Interviewer: The target is a DUF5519 family protein from Hyphomicrobiales: MKSESRFGRSITEEVRSWFGVTVTISRRGETLFMVNRREIGCLYGDSVALFRFDPALRTQLLLAGRVADHPLYPRGSGPAVRRMISETDARDVVRLIWVNYESAIAGFNRRAELAAMPVLAERMVAN

The starting nanobody, numbered sequentially like the target, is: EVQLQASGGGLVQAGGSLRLSCAASGRSLSTDTVAWFRQAPGKEREFVTAIIWSGGITSYTDSVKGRFTISRDNAKNTVYLEMNSLKPEDTAVYYCATARRVRSYKELLTSDKTYWGQGTQVTVSS

Folding the sequences together gives this model.
């Protein structure tokens, strides 16, 4: 068994293959996963993933122990953090990126649906 | 019974255009990823393009970008492939495939829950 830990590389290979995903590298060397200009996850080095979640989902994930608060931000604010020390952590990071991917896709589909369905769009605008 | 019917193939001269259709029955495509694959003689089946459930995101293999366009009409439960500026290298049997909420073309190829249509032959003469 190879003992090289390549969580970041393995995660990037998987997520890059998803329809609509682009990968960019930040000035600090962070790997950013994007779907149509929305960030769905971020890798810092080979062992840390960073996420932005809606507040309700963030709270659920914190309570479940799947993410933690960022040490440089007040509790409950800033990006949510997942440290990876095992393959189980890395697999859960892919699942967390998938949560944001599905959310981003749902948002795109909802906006496209409203634009293509004038009756629904009129009702949504009036509300 | 889920059935996918691919149609619209034919013989066309290089530089020409064709429109393929993939009509589904027994299953709504609105929550599926639908893709076109092609297989040339003596080669493996390869990914061409996909449209994700509800039509918000499309993906294309590099060799067809700018020439092919995938679209979906949910009211007709049909996915279309518009092929322009056709080249002899595009000659192949074209297959449509669908599966619920798959993320990549590799999942479509490997999943036993993927439904495949019959192929339609596209031949581009020089």
């Amino acid at each position: 068994m190879k003992s090289e830990s390549r969580f970041g590389r393995s995660i990037t290979e998987e997520v890059r293959s998803w329809f609509g995903v682009t990968v960019t590298i930040s000035r600090r060397g962070e790997t950013l996963f994007m779907v149509n200009r929305r960030e769905i996850g971020c890798l810092y080095g080979d062992s840390v993933a960073l996420f932005r979640f809606d507040p309700a989902l963030r709270t659920q994930l914190l309570l479940a122990g799947r993410v933690a608060d960022h040490p440089l931000y007040p509790r409950g604010s800033g990006p949510a953090v997942r440290r990876m020390i095992s393959e189980t952590d890395a697999r859960d990071v892919v699942r967390l990126i998938w949560v944001n991917y599905e959310s981003a896709i749902a948002g795109f589909n909802r906006r496209a649906e409203l634009a293509a369905m004038p009756v629904l769009a009129e009702r949504m605008v009036a509300n | 019974e889920v059935q996918l019917q691919a149609s619209g193939g034919g013989l066309v001269q290089a530089g020409g255009s064709l429109r393929l259709s993939c009509a589904a029955s027994g299953r709504s495509l609105s929550t599926d990823t639908v893709a076109w694959f092609r297989q040339a003689p003596g080669k493996e089946r390869e990914f061409v393009t996909a449209i994700i459930w509800s039509g918000g995101i499309t993906s294309y293999t590099d060799s067809v970008k700018g020439r092919f366009t995938i679209s979906r009409d949910n009211a007709k439960n049909t996915v279309y492939l518009e092929m322009n500026s056709l080249k002899p290298e595009d000659t192949a049997v074209y297959y449509c495939a669908t599966a619920r909420r798959v993320r990549s073309y590799k999942e479509l190829l490997t999943s036993d829950k993927t439904y495949w249509g019959q192929g339609t032959q596209v031949t581009v003469s020089s």

Every structure and binding outcome here is predicted rather than measured.

The first round swaps in G55V and S59A, in the binder's CDR2 loop. G55 has no steady contact, and S59 rests on target F19. How does the variant compare with the start?

Designer: It is predicted to bind more tightly and becomes the baseline. V55 meets target I105, while A59 stays on F19. The pose shifts, trading several contacts, and binder S54 gains a hydrogen bond to the I105 backbone. Nonpolar side chains plausibly suit these greasy partners, though neither swap is isolated.

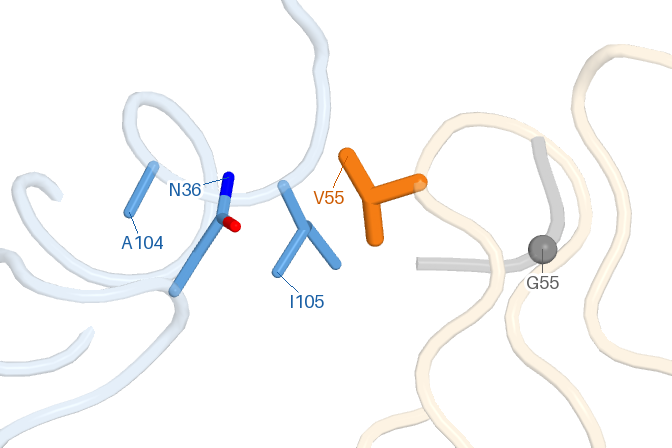
G55V near target N36, A104 and I105, with the old residue gray, the new orange and the target blue. The close-ups each come from a single predicted structure, whose polar contacts are dashed; a bond that most other predictions lack is treated as absent in the text.

Interviewer: Next come S54N, R101G and S104K. S54 makes that backbone bond, R101 sits near the like-charged target R110, and S104 grazes target S17 and F19. Is this worth synthesizing for tighter binding?

Designer: No, predicted binding is far worse. K104 forms a salt bridge with target E14, but the pose moves, G101 has no steady partner, and N54 lies against target N109 without the backbone bond. Losing that bond may contribute.

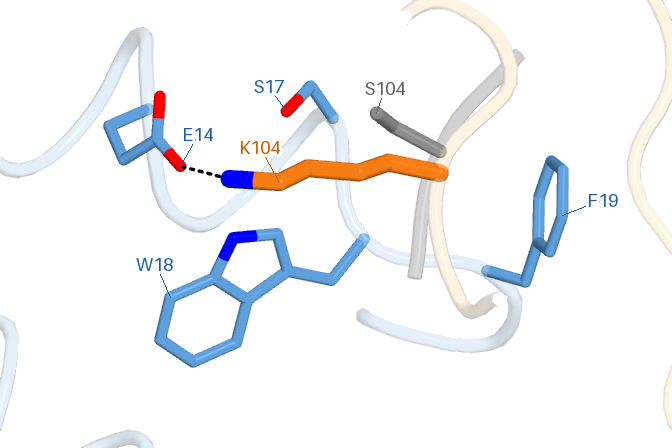
S104K beside target E14, S17, W18 and F19.

Interviewer: Take T33M with R103Y. T33, in CDR1, touches target F19. R103, in CDR3, lies against target W18, W98 and Y101 and bonds backbone to backbone with F19. Does the pair retain, exceed or fall short of baseline binding?

Designer: It falls far short in the prediction, with no reliable pose. Methionine might crowd F19, but this round cannot separate the swaps.

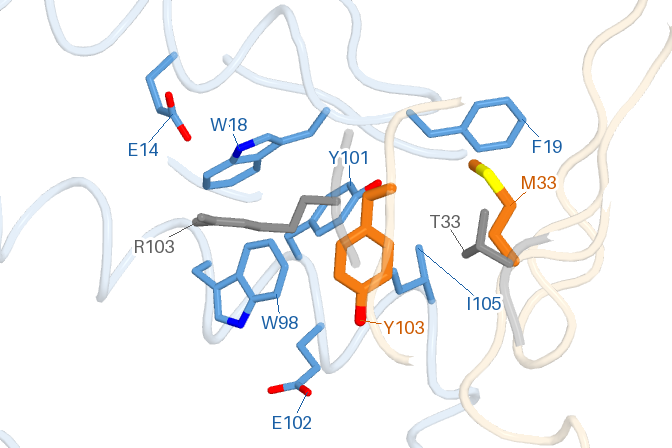
R103Y and T33M with target W18, F19, W98 and Y101.

Interviewer: Now I52L, V102A and R103Y. I52 touches target F19 and I105, V102 has no steady partner, and R103 sits as before. Is this a stronger binder?

Designer: Yes, it is modelled as stronger, and all three swaps join the baseline. Y103 keeps the backbone bond, lies along target W98, Y101, E102 and I105, and hydrogen-bonds to E102, which also gains a salt bridge from binder R101. L52 keeps the same partners, and A102 has no steady one. Tyrosine seems suited to this partly greasy, partly polar helix face, which casts suspicion on T33M in the previous round.

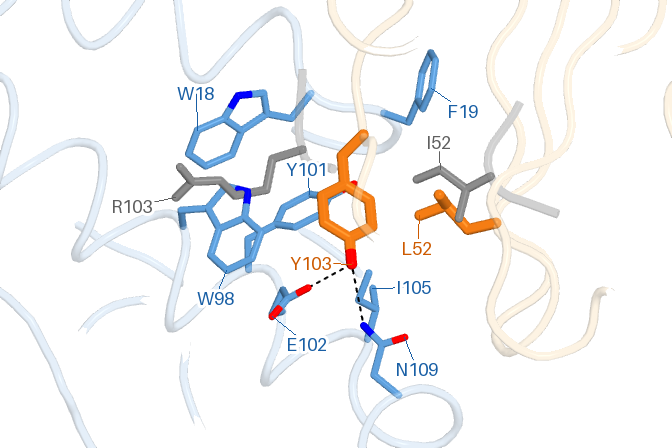
R103Y and I52L with target F19, W98, Y101, E102 and I105.

Interviewer: Binder E107, in CDR3, only brushes target R123. How is binding affected by E107M?

Designer: Positively, by prediction, so M107 enters the baseline. It settles against target W18 and W98. A flexible, nonpolar side chain probably suits those tryptophan rings better than a charged one.

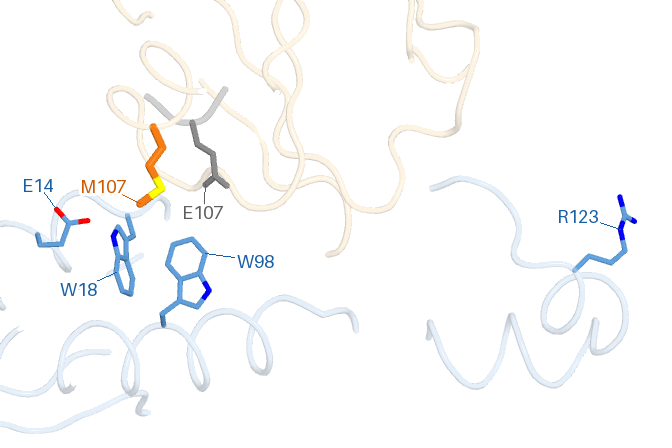
E107M with target E14, W18, W98 and R123.

Interviewer: Consider Y103W, M107P and L108F. Y103 covers the target helix, M107 the two tryptophans, and L108 touches target F19. How does this bind against the baseline?

Designer: Far more weakly, the prediction says, and no dependable pose emerges. Proline could distort the loop, or the larger rings might not fit.

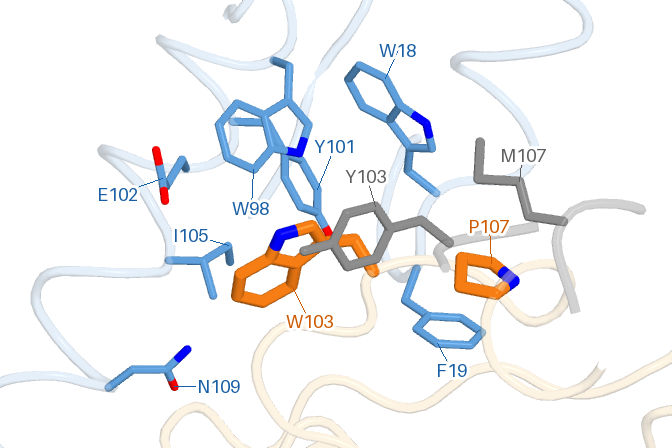
Y103W and M107P with target W18, F19, W98 and Y101.

Interviewer: Y103N alone replaces the ring lying on that helix and bonding to target E102. Is it worth making?

Designer: No, it is expected to bind far worse. N103 keeps the backbone bond and touches target W18, W98 and Y101, but misses E102 and I105. Binder M107 also loses W18. The backbone bond apparently cannot make up for tyrosine's lost reach.

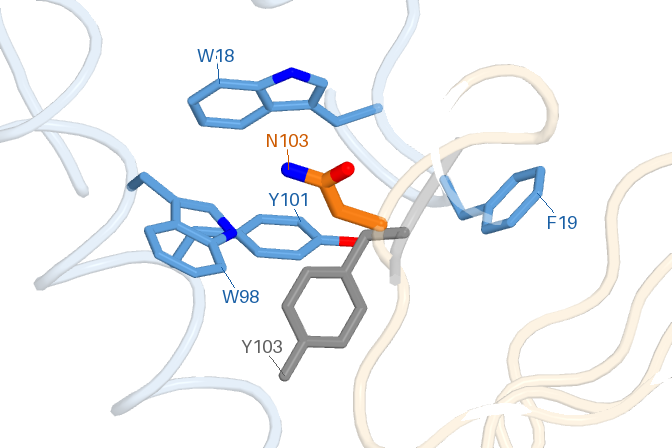
Y103N with target W18, F19, W98 and Y101.

Interviewer: Binder S28, in CDR1, makes no lasting contact. Does S28T retain, exceed or fall short of baseline binding?

Designer: It roughly retains it in the model, and the baseline keeps serine. T28 also has no steady partner, which probably explains the indifference.

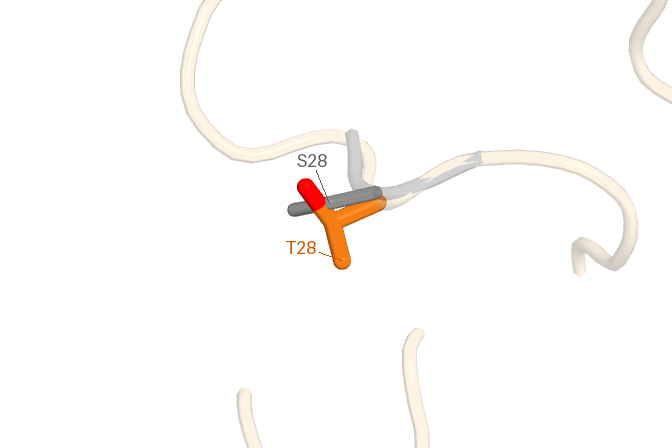
S28T, with no target residue close enough to draw.

Interviewer: Next are R27Q and A50Y. R27 has no stable contact, while A50, in CDR2, sits against target F19. Is the variant stronger?

Designer: No, it is predicted to be much weaker. Y50 touches F19 and hydrogen-bonds to the target G20 backbone, but binder A59 loses F19. I suspect the bulky ring disrupts the pocket around F19, although R27Q isn't excluded.

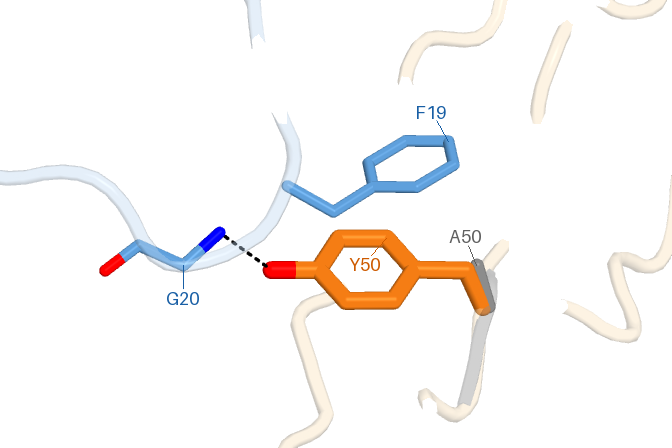
A50Y beside target F19 and G20.

Interviewer: Binder V55 touches target I105, R101 pairs with target E102, and Y105 skims target F19. What do V55P, R101P and Y105H do to binding?

Designer: They hurt it badly in the prediction, leaving no trustworthy pose. Proline cannot make the salt bridge, and placing one in each of two binding loops may bend them unfavorably.

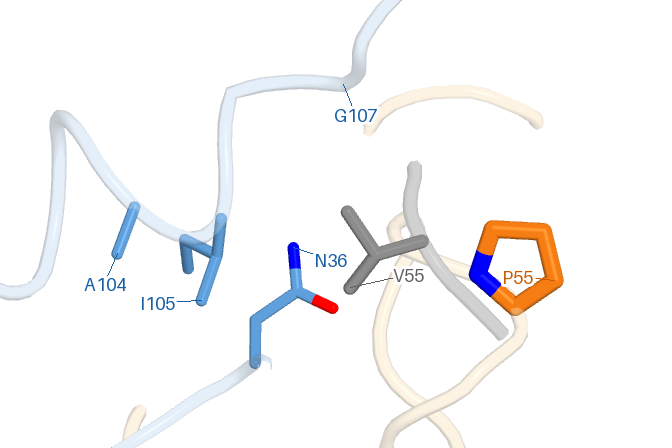
V55P overlaid on the baseline pose, near target N36, A104, I105 and G107.

Interviewer: Now S54N, Y103W and L108Y. S54 bonds to the target I105 backbone, Y103 lies along the helix, and L108 meets target F19. How does binding compare?

Designer: It is computed to be far weaker, with the binder's placement uncertain. Both variants combining W103 with an aromatic residue at 108 fare poorly, suggesting crowding, but S54N may also matter.

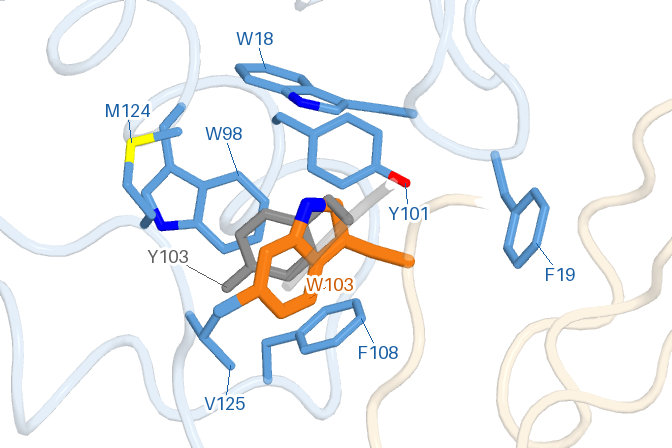
Y103W with target W18, F19, W98 and Y101.

Interviewer: What about A59L, R100Y and Y103I? A59 touches target F19, R100 has no steady partner, and Y103 bonds to target E102 on the helix. Worth synthesizing?

Designer: No, expected binding is far worse, and there is no credible pose to inspect. Leucine may overfill the space beside F19, and isoleucine lacks tyrosine's ring and hydroxyl.

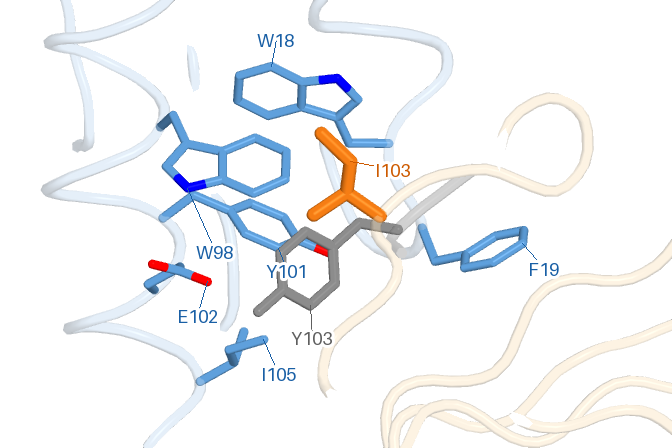
Y103I overlaid on the baseline pose, near target W98, Y101, E102 and I105.

Interviewer: R100Q changes only that unengaged CDR3 arginine. Does it match, beat or trail the baseline?

Designer: It about matches it in predicted binding and isn't carried forward. Q100 finds no steady contact either, so the charge here appears dispensable.

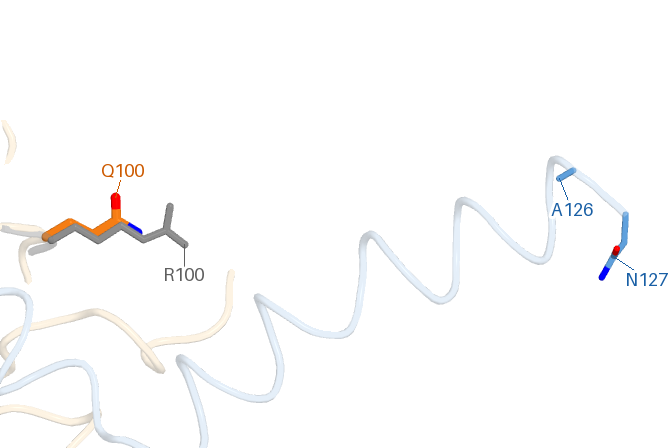
R100Q near target A126 and N127.

Interviewer: R101K and Y103V change the binder's two partners of target E102, one a salt bridge and the other a hydrogen bond. Is this stronger?

Designer: No, it is modelled as far weaker. K101 makes no steady contact. V103 keeps the backbone bond and touches the target's aromatic cluster, but loses E102 and I105. The pose shifts, and binder S54 loses its bond. As with asparagine, a short side chain at 103 seems inadequate, though lysine may share the blame.

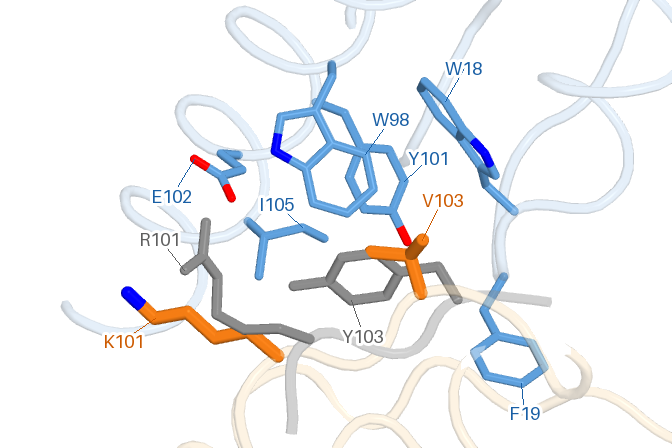
Y103V and R101K with target W98, Y101, E102 and I105.

Interviewer: Binder S104, in CDR3, nestles against target S17 and W18. How is binding affected by S104I?

Designer: Very negatively, by prediction, and no convincing pose remains to show why. A branched, greasy side chain may fit poorly here, right next to the backbone bond made by binder Y103.

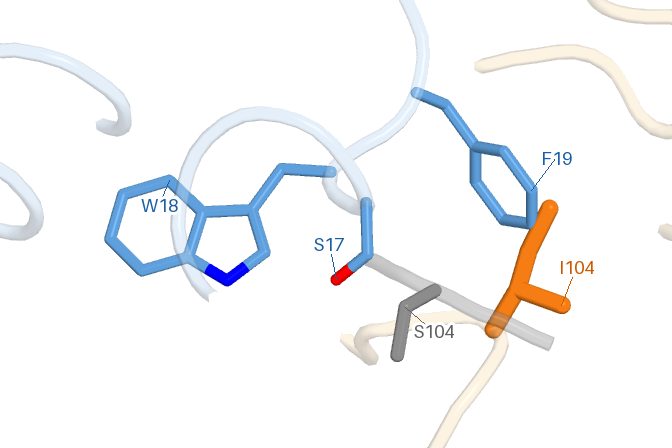
S104I overlaid on the baseline pose, near target S17, W18 and F19.

Interviewer: Next are L52I, A59S and A102V. L52 touches target F19 and I105, A59 rests on F19, and A102 grazes it. How does this variant bind compared with the baseline?

Designer: It is predicted to bind far more weakly. I52 and S59 keep the same partners, and V102 has no steady one. Yet the pose shifts, breaking binder S54's bond to target I105 and Y103's to target E102. One or more of the replaced residues may seat the binder so that those bonds can form.

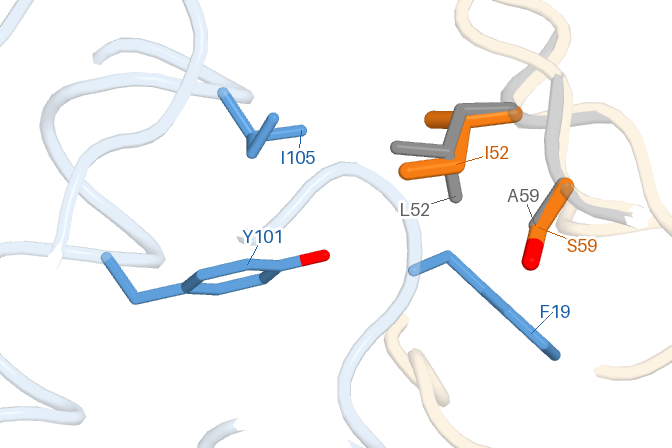
L52I and A59S with target F19, Y101 and I105.

Interviewer: A50G removes a methyl group from a binder residue touching target F19. Is it worth synthesizing for tighter binding?

Designer: No, it is expected to bind much worse. G50 hardly reaches F19, binder L108 loses F19, and binder I57 leaves target N36. Glycine probably leaves a gap or loosens the pocket. Taken with the tyrosine variant, that suggests alanine is about the size this spot accepts.

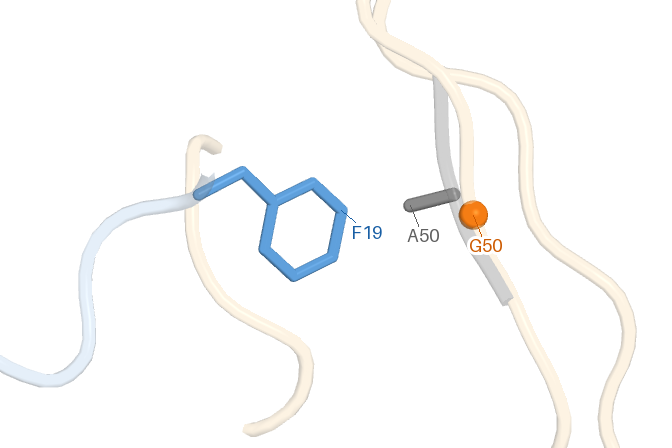
A50G beside target F19.

Interviewer: Now R101G alone, at the binder arginine that forms a salt bridge with target E102. Does it retain, exceed or fall short of baseline binding?

Designer: It falls far short in the model. G101 only skims target W98, and the pose moves. Binder S54 and V55 leave target I105 for N109 and F108, respectively. The salt bridge likely helps hold the binder in place, which also fits the poor showing of the lysine and proline variants.

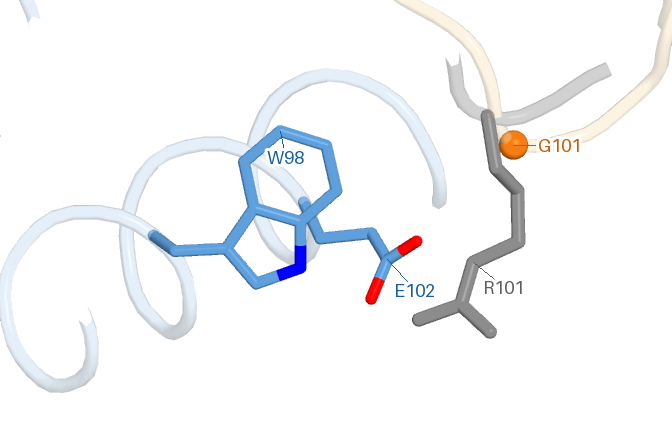
R101G with target W98 and E102.

Interviewer: Which design comes out best overall?

Designer: The baseline from the fifth round, carrying I52L, G55V, S59A, V102A, R103Y and E107M. It is predicted to bind far better than the start, with a confidently modelled interface. Its sequence is: EVQLQASGGGLVQAGGSLRLSCAASGRSLSTDTVAWFRQAPGKEREFVTAILWSVGITAYTDSVKGRFTISRDNAKNTVYLEMNSLKPEDTAVYYCATARRAYSYKMLLTSDKTYWGQGTQVTVSS

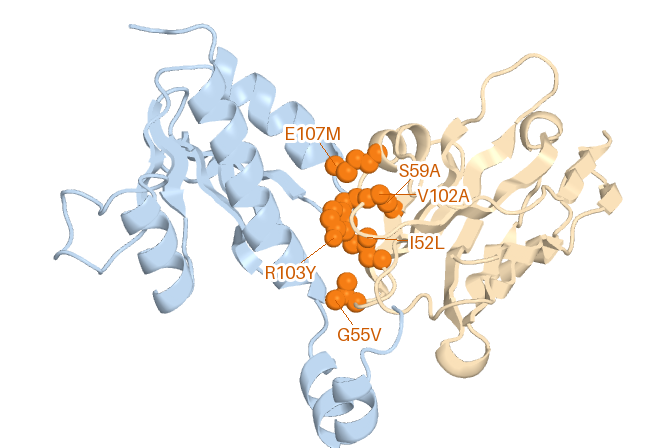
The whole final complex, with the target pale blue, the binder pale orange and the changed side chains as orange spheres.

Interviewer: What does this target want from a binder?

Designer: The predictions favor a snug, mostly nonpolar pocket around target F19, built from binder T33, F47, A50, L52, A59 and L108. Nearby, they favor valine at 55 against target I105, with serine at 54 bonding to that residue's backbone.

In CDR3, they favor tyrosine at 103, whose ring covers the target helix while its hydroxyl can reach E102, and arginine at 101 to pair with the same glutamate. Binder position 104 does best as a small serine, and 107 prefers methionine to glutamate against target W18 and W98.

They disfavor shortening 103, removing the arginine at 101, isoleucine at 104 and glycine at 50. Extra bulk around target F19 and prolines in the binding loops also look risky, though those only appear alongside other swaps. Mild swaps at the unengaged binder positions 28 and 100 leave predicted binding about the same.